# Reshaping a minibinder against ribosomal protein L25

The site on bacterial 50S ribosomal protein L25 posed a mixed chemical problem. Leucine, valine and isoleucine side chains lay among charged groups and exposed backbone, spread over helix, strands and loops. A binder had to cover the oily patches without leaving the polar atoms beside them cut off from water and unpaired.

Target sequence: MTRIKAERREKLGKENAKKIRKQSYIPAVIYGQGKVYEHIKVKYGDMMKVLKEGATNFEIELEDGKIYKVRLQDVQIHPVLDQPIHFDFYKLND

Starting minibinder, 88 residues: MMEREEVRRLLGANGRIMRSLERQARELRRRHGGTPEYARLERLARKVRRHYERLKRKYEAGEPVAELEMPRFLTAVARVRIAVAKLQ

Structure prediction before any mutation:
């Protein structure tokens, strides 16, 4: 199963989102079952690798070693650039 | 610029996925036709088809594919897959 690394976001909000996108990260959330588990950022290149592999289910490893099994639940895109600007990851059961 | 073999591989694999999603979208018309959710699925499906055909034309013509063009297609495929899954 494909695994990518991610980092928890230190700040939330639009200014932080713009900053991390300039650094080639994309903000994302891990949620499910009525709960938000994490606010994270993922590297653009790692997500493109997931998409190139056609993976619908994959793993996200955080900086402290915690691992979530997820599916890609939504992608928000920039309306002009057609580039992803936010990912929603649905937490799957182990 | 992307390597020709990588472009060929991604177009092949994702073209098959796109065609499968197009079939599933047609099947969903019976239950969801006329809804805003289905209208959105149709728009997404047309967009992925446009990206695919643009890239296929470039590949067949021997034209280079810029690094941003493939991610747009792959993102469009993912969005159709998600939209289909939500209506299943």
């Amino acid at each position: 199963m494909t695994r990518i690394k991610a980092e928890r976001r230190e700040k939330l909000g639009k200014e932080n989102a713009k900053k991390i996108r300039k650094q080639s990260y994309i903000p994302a959330v891990i949620y499910g079952q009525g709960k938000v588990y994490e606010h994270i950022k993922v590297k653009y290149g790692d997500m493109m690798k997931v998409l190139k592999e056609g993976a619908t289910n994959f793993e996200i490893e955080l900086e402290d070693g915690k691992i979530y099994k997820v599916r890609l639940q939504d992608v928000q895109i920039h309306p002009v650039l057609d580039q992803p600007i936010h990912f929603d990851f649905y937490k799957l059961n182990d | 610029m992307m390597e020709r073999e990588e472009v060929r591989r991604l177009l092949g694999a994702n073209g098959r996925i796109m065609r499968s999603l197009e079939r599933q979208a047609r099947e969903l018309r019976r239950r969801h036709g006329g809804t805003p959710e289905y209208a959105r699925l149709e728009r997404l499906a047309r967009k992925v088809r446009r990206h695919y055909e643009r890239l296929k034309r470039k590949y067949e013509a021997g034209e280079p594919v810029a690094e941003l063009e493939m991610p747009r297609f792959l993102t469009a495929v993912a969005r159709v897959r998600i939209a289909v899954a939500k209506l299943q």

All structures and binding effects described here were computed, and none was measured. Each design was made from the best one so far, called the baseline, and compared with it. Target residues are always labelled as such; all others belong to the binder.

## L74Y/K86Q

On the binder's third helix, L74 rested against target L51 and K52, and K86 formed a salt bridge with target D74. In the prediction, L74Y/K86Q appeared inconsequential for binding, and the baseline stayed as it was.

Y74 kept the same partners, while Q86 gave up the bridge and only grazed target Q73. E6 and L10 also lost hold of target K52. Either these contacts were dispensable here or the larger ring compensated for them.

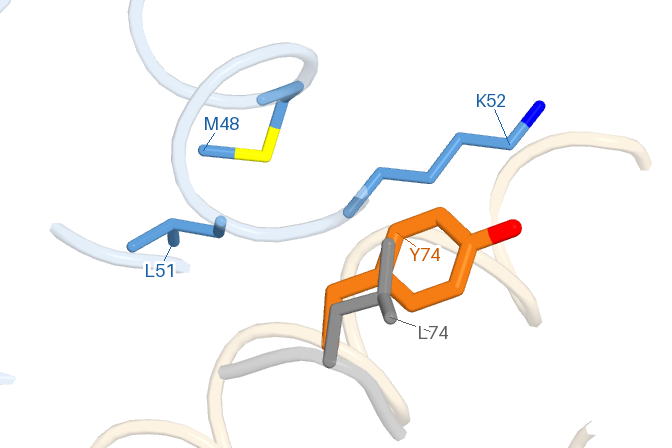
L74Y, with the old side chain in gray, the new one in orange and target M48, L51 and K52 in blue. In every panel, a dashed line is a polar contact in that particular model; some don't hold up in repeat predictions, and the text doesn't count them.

## E6W/L68F/I82V

E6, on the first helix, paired with target K52. On the third, L68 brushed target Y44 and Q83, and I82 lay across target L72, Q73 and D74. The predicted call for this design was reduced binding.

Both new rings made little contact, the E6 bridge disappeared, and V82 no longer reached target D74. R72 also lost a backbone hydrogen bond. These losses probably outweighed the contacts gained by A78, R81 and K86.

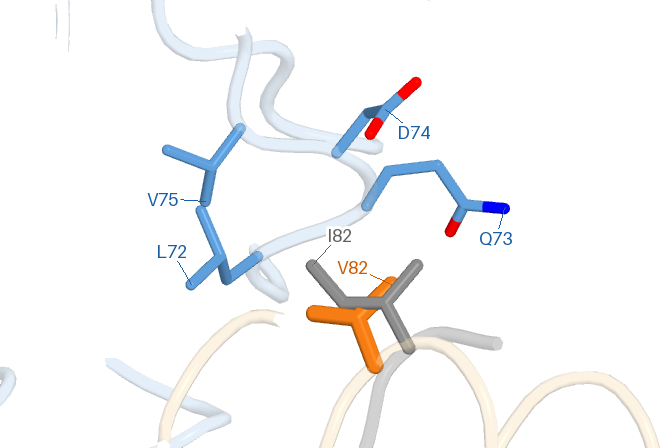
I82V beside target L72, Q73, D74 and V75.

## L10F/R72M/I82Y

L10 leaned on target K52, R72 hydrogen-bonded to the backbone of target L81 while touching target D82, and I82 covered the strand at target L72 to D74. In this variant, the modelled association was far weaker than in the baseline.

No reliable pose emerged, so new contacts could not be read. Methionine cannot replace arginine's hydrogen bond, and tyrosine may have crowded the strand, but neither explanation was isolated.

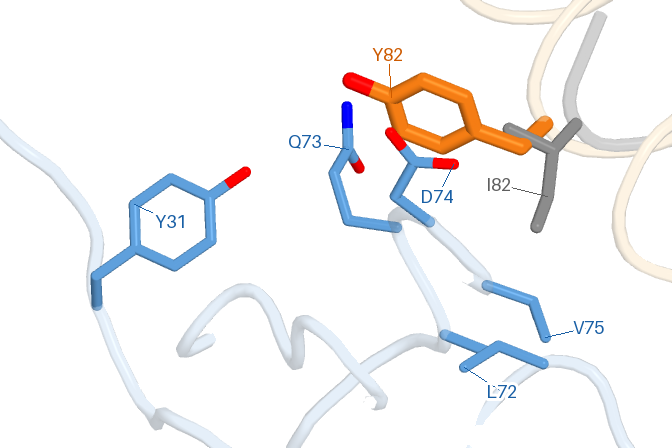
I82Y laid onto the earlier design's pose, with target Y31, L72, Q73, D74 and V75.

## N14D/A78V/R79H

N14 lightly touched target K52, A78 just reached target L51 and L72, and R79 lay against target I77. Once these changes were made, the binder was expected to grip far more loosely than the baseline.

Again the binder could not be placed with confidence. Added bulk at position 78 or the loss of arginine's reach at 79 might have spoiled the fit, though no contacts were available to confirm it.

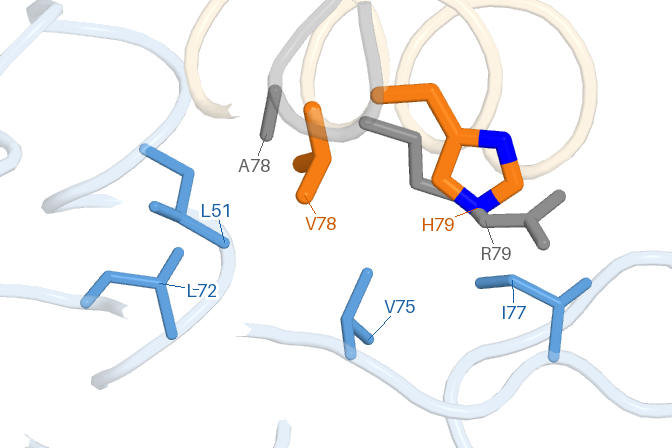
R79H and A78V with target L51, L72, V75 and I77.

## R79K/I82S

Both positions faced the target's strand residues, R79 at target I77 and I82 at target L72 to D74. R79K/I82S appeared detrimental to predicted binding.

Yet polar contacts multiplied: K79 bridged to target D74 and bonded to the backbone of target V75, while S82 also hydrogen-bonded to target D74. Such bonds must compete with water, and they may not have repaid the loss of isoleucine's nonpolar packing.

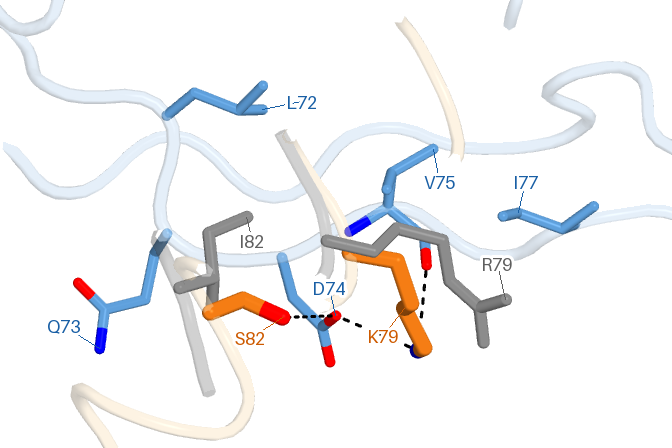
R79K and I82S along target L72 to V75 and I77.

## H51R/I82M

H51, on the second helix, skimmed target D82, while I82 sat over target L72 to D74. The computed verdict was greatly reduced binding.

R51 gained a salt bridge with target D82, and M82 extended its packing to target V75, so the contacts did not explain the result. Immobilizing two flexible side chains was one possible cost.

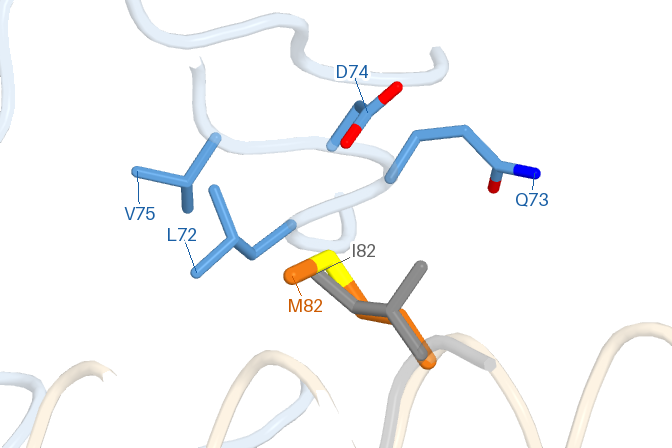
I82M against target L72, Q73, D74 and V75.

## E6D/N14S/R81V

E6 bridged to target K52, N14 grazed the same lysine, and R81 rested on target T56. With E6D/N14S/R81V, the predicted bond with the target was much weaker than the baseline's.

The pose shifted. V81 packed against target L51 and T56, but D6 and S14 found no steady partner, and K47 lost its bridge to target D82. Shortening these side chains may have removed anchors that set the binder's orientation.

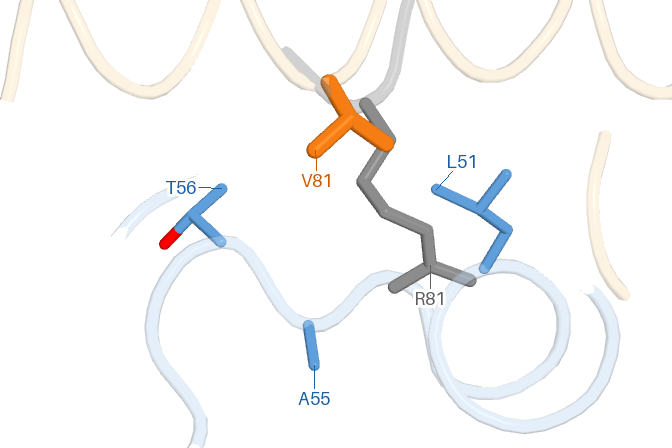
R81V near target L51, A55 and T56, with the old binder laid onto the new pose.

## L68Y/R72Y/L74V

Along the third helix, L68 brushed target Y44 and Q83, R72 held the loop at target L81 and D82, and L74 met target L51 and K52. With all three replaced, the modelled grip was far looser.

No dependable pose was found. Tyrosine may have been a poor substitute for a positive side chain beside an acidic loop, and valine may have been too short at position 74.

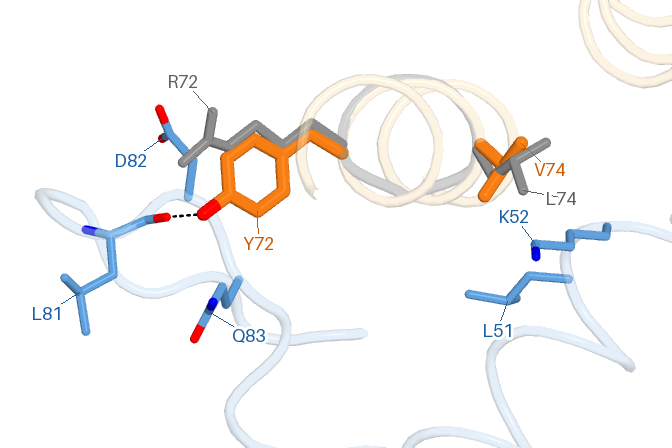
R72Y and L74V with target L51, K52, L81, D82 and Q83.

## A13F/R72K

A13, on the first helix, had no steady target contact, whereas R72 bonded to the backbone of target L81 and lay against target D82. A13F/R72K appeared beneficial to predicted binding and became the baseline.

F13 now packed against target E53. K72 lost the hydrogen bond but kept a positive charge against target D82. The ring's added surface plausibly supplied the gain, although neither change was tried alone.

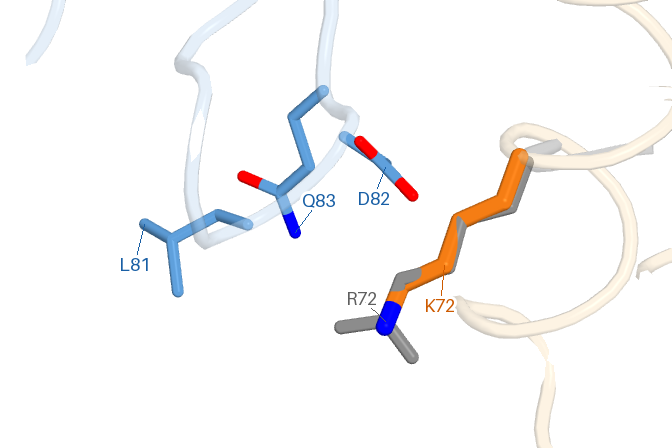
R72K beside target L81, D82 and Q83.

## R19I/P71G/K72R

R19 made no lasting target contact, P71 sat against target Y44 and M48, and K72 touched target D82. The predicted call was enhanced binding, and these changes were carried forward with F13.

The restored R72 hydrogen-bonded to the backbone of target L81 and D82. G71 scarcely touched proline's former partners, and I19 remained unengaged. Elsewhere, E67 bridged to target K52, K86 bridged to target D74 and L68 met target Q83, though R79 lost a backbone bond. Removing the proline may have let the third helix settle more favorably.

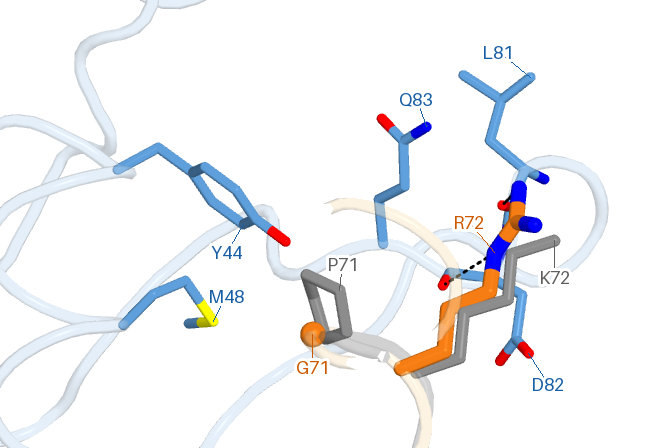
K72R and P71G with target Y44, M48, L81, D82 and Q83.

## N14H/P64E/T75S

In this baseline, neither N14 nor the loop residue P64 steadily touched the target, and T75 only skimmed target M48, L51, V75, I77 and P84. In the N14H/P64E/T75S variant, the computed association was stronger, making it the new baseline.

H14 lay against target K52 and hydrogen-bonded to the backbone of target L51 and K52. S75 nestled against target I77 and P84, while E64 found no partner. Histidine's reach and serine's smaller size could both have helped.

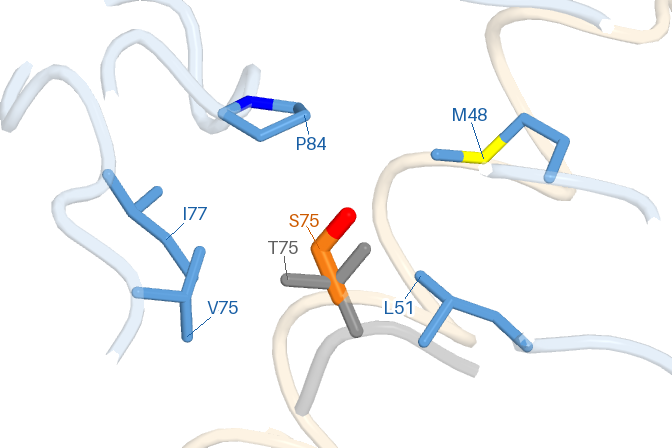
T75S among target M48, L51, V75, I77 and P84.

## E6D/A76M/A78M

E6 still paired with target K52, A76 grazed target I77, and A78 grazed target L51 and L72. After these changes, the binder was expected to hold on more loosely than the baseline.

M76 reached target I77 and D82, and M78 spread over target L51, G54, T56 and L72. However, D6 lost the bridge, and H14 and R72 each lost a backbone bond. The methionines may have propped the binder away from those partners.

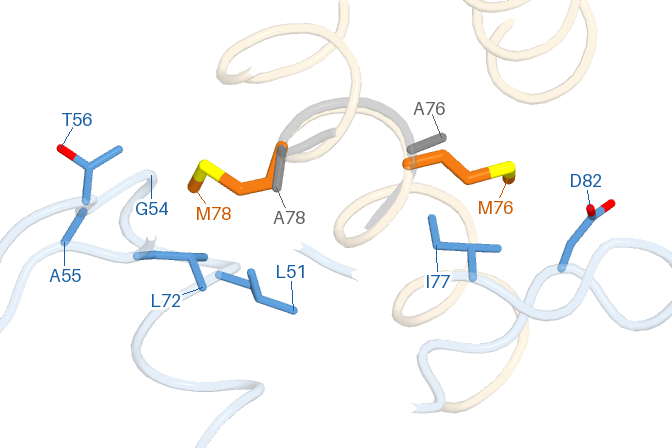
A78M and A76M with target L51, G54, T56, L72, I77 and D82.

## G71K/A76V/R79K

G71 lightly touched target Y44 and M48, A76 brushed target I77, and R79 lay across target V75 and I77. In the model, this combination appeared harmful to binding.

K71 bonded to the backbone of target Y44, V76 met target D82, and K79 again bridged to target D74. S75, however, lost its packing against target I77. Extra bulk may have disturbed a close fit, but the contacts gave no clear explanation.

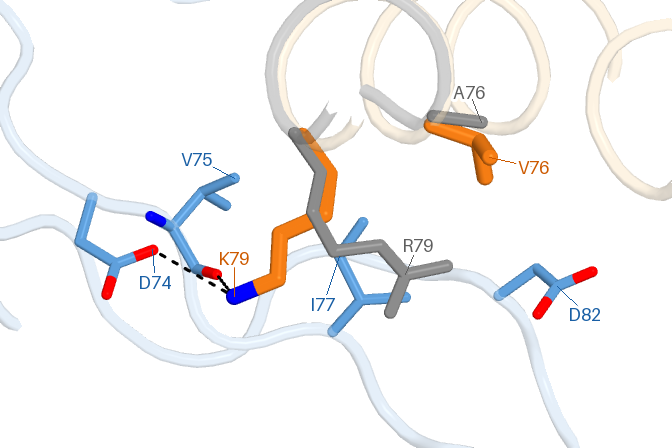
R79K and A76V beside target D74, V75, I77 and D82.

## F13W/R81I

By now F13 only skimmed target K52, E53 and G54, and R81 made glancing contact with target G54 and T56. The prediction for F13W/R81I was sharply reduced binding.

W13 packed against target E53, I81 grazed target T56, and S75 came off target I77. These modest differences did not account for so large a drop. Arginine's charge may have mattered more than its contacts suggested.

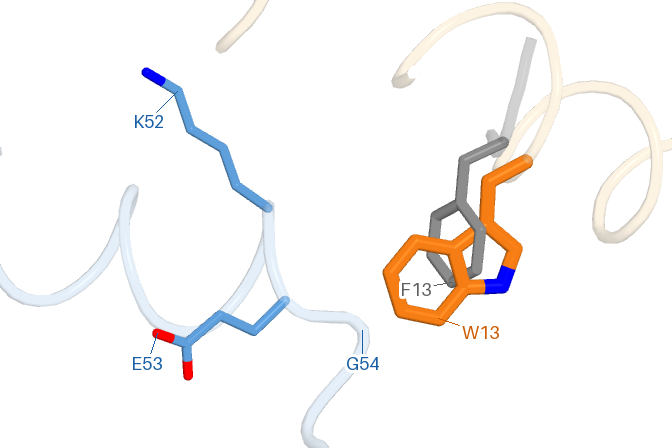
F13W beside target K52, E53 and G54.

## L10F/R81H

L10 rested on target K52, and R81 lay at the edge of target G54 and T56. In this variant, the predicted interaction was far weaker than in the baseline.

F10 kept the lysine contact and H81 brushed target T56, but packing was lost between S75 and target I77 and between R79 and target V75. Either change might have unsettled the middle of the third helix.

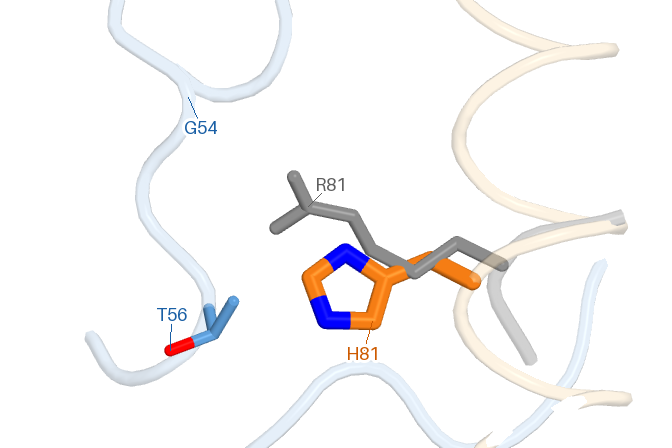
R81H near target G54 and T56.

## L10E/L68I/K86N

L10 touched target K52, L68 touched target Q83, and K86 bridged to target D74. Once L10E/L68I/K86N was made, the expected grip was looser, and the baseline was kept.

E10 stayed against target K52 without forming a salt bridge, I68 met target Y44 and Q83, and N86 only grazed target Q73. S75 and R79 also lost packing. Since the K86 bridge had earlier been removed without net cost, its loss was probably not the whole reason.

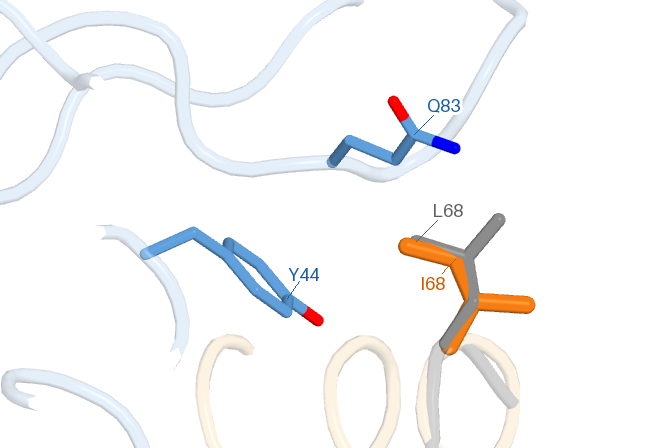
L68I with target Y44 and Q83.

## What the target wanted from a binder

The best design came from N14H/P64E/T75S and was predicted to bind far better than the start, with a confidently modelled interface. Altogether it carried A13F/N14H/R19I/P64E/P71G/T75S.

Final sequence: MMEREEVRRLLGFHGRIMISLERQARELRRRHGGTPEYARLERLARKVRRHYERLKRKYEAGEEVAELEMGRFLSAVARVRIAVAKLQ

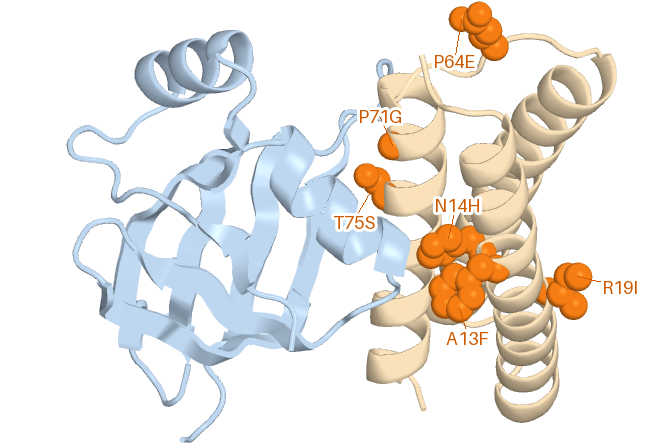
The final complex, with the target in pale blue, the binder in pale orange and side chains that differ from the start as orange spheres.

Because changes always came in groups, preferences at single positions remained inferences. The predictions favored an interface carried by the third helix, with nonpolar L74 against target L51 and K52, long R79 across target V75 and I77, and branched I82 over target L72 to D74. Small residues at 71, 75, 76 and 78 seemed to allow a close approach.

Around that core, the predictions favored complementary charges and bonds to exposed backbone. Acidic E6 and E67, aliphatic L10 and hydrogen-bonding H14 surrounded target K52. Basic K47 and R72, together with H51, met target D82, while L68 covered target Q83 and K86 paired with target D74.

The predictions argued against removing the positive charge at 72, enlarging A76 or A78, or replacing E6, L10, R79, R81 or I82, since every design that did so fared worse. They favored preserving this fit over simply adding contacts, as even new salt bridges often accompanied weaker predicted binding.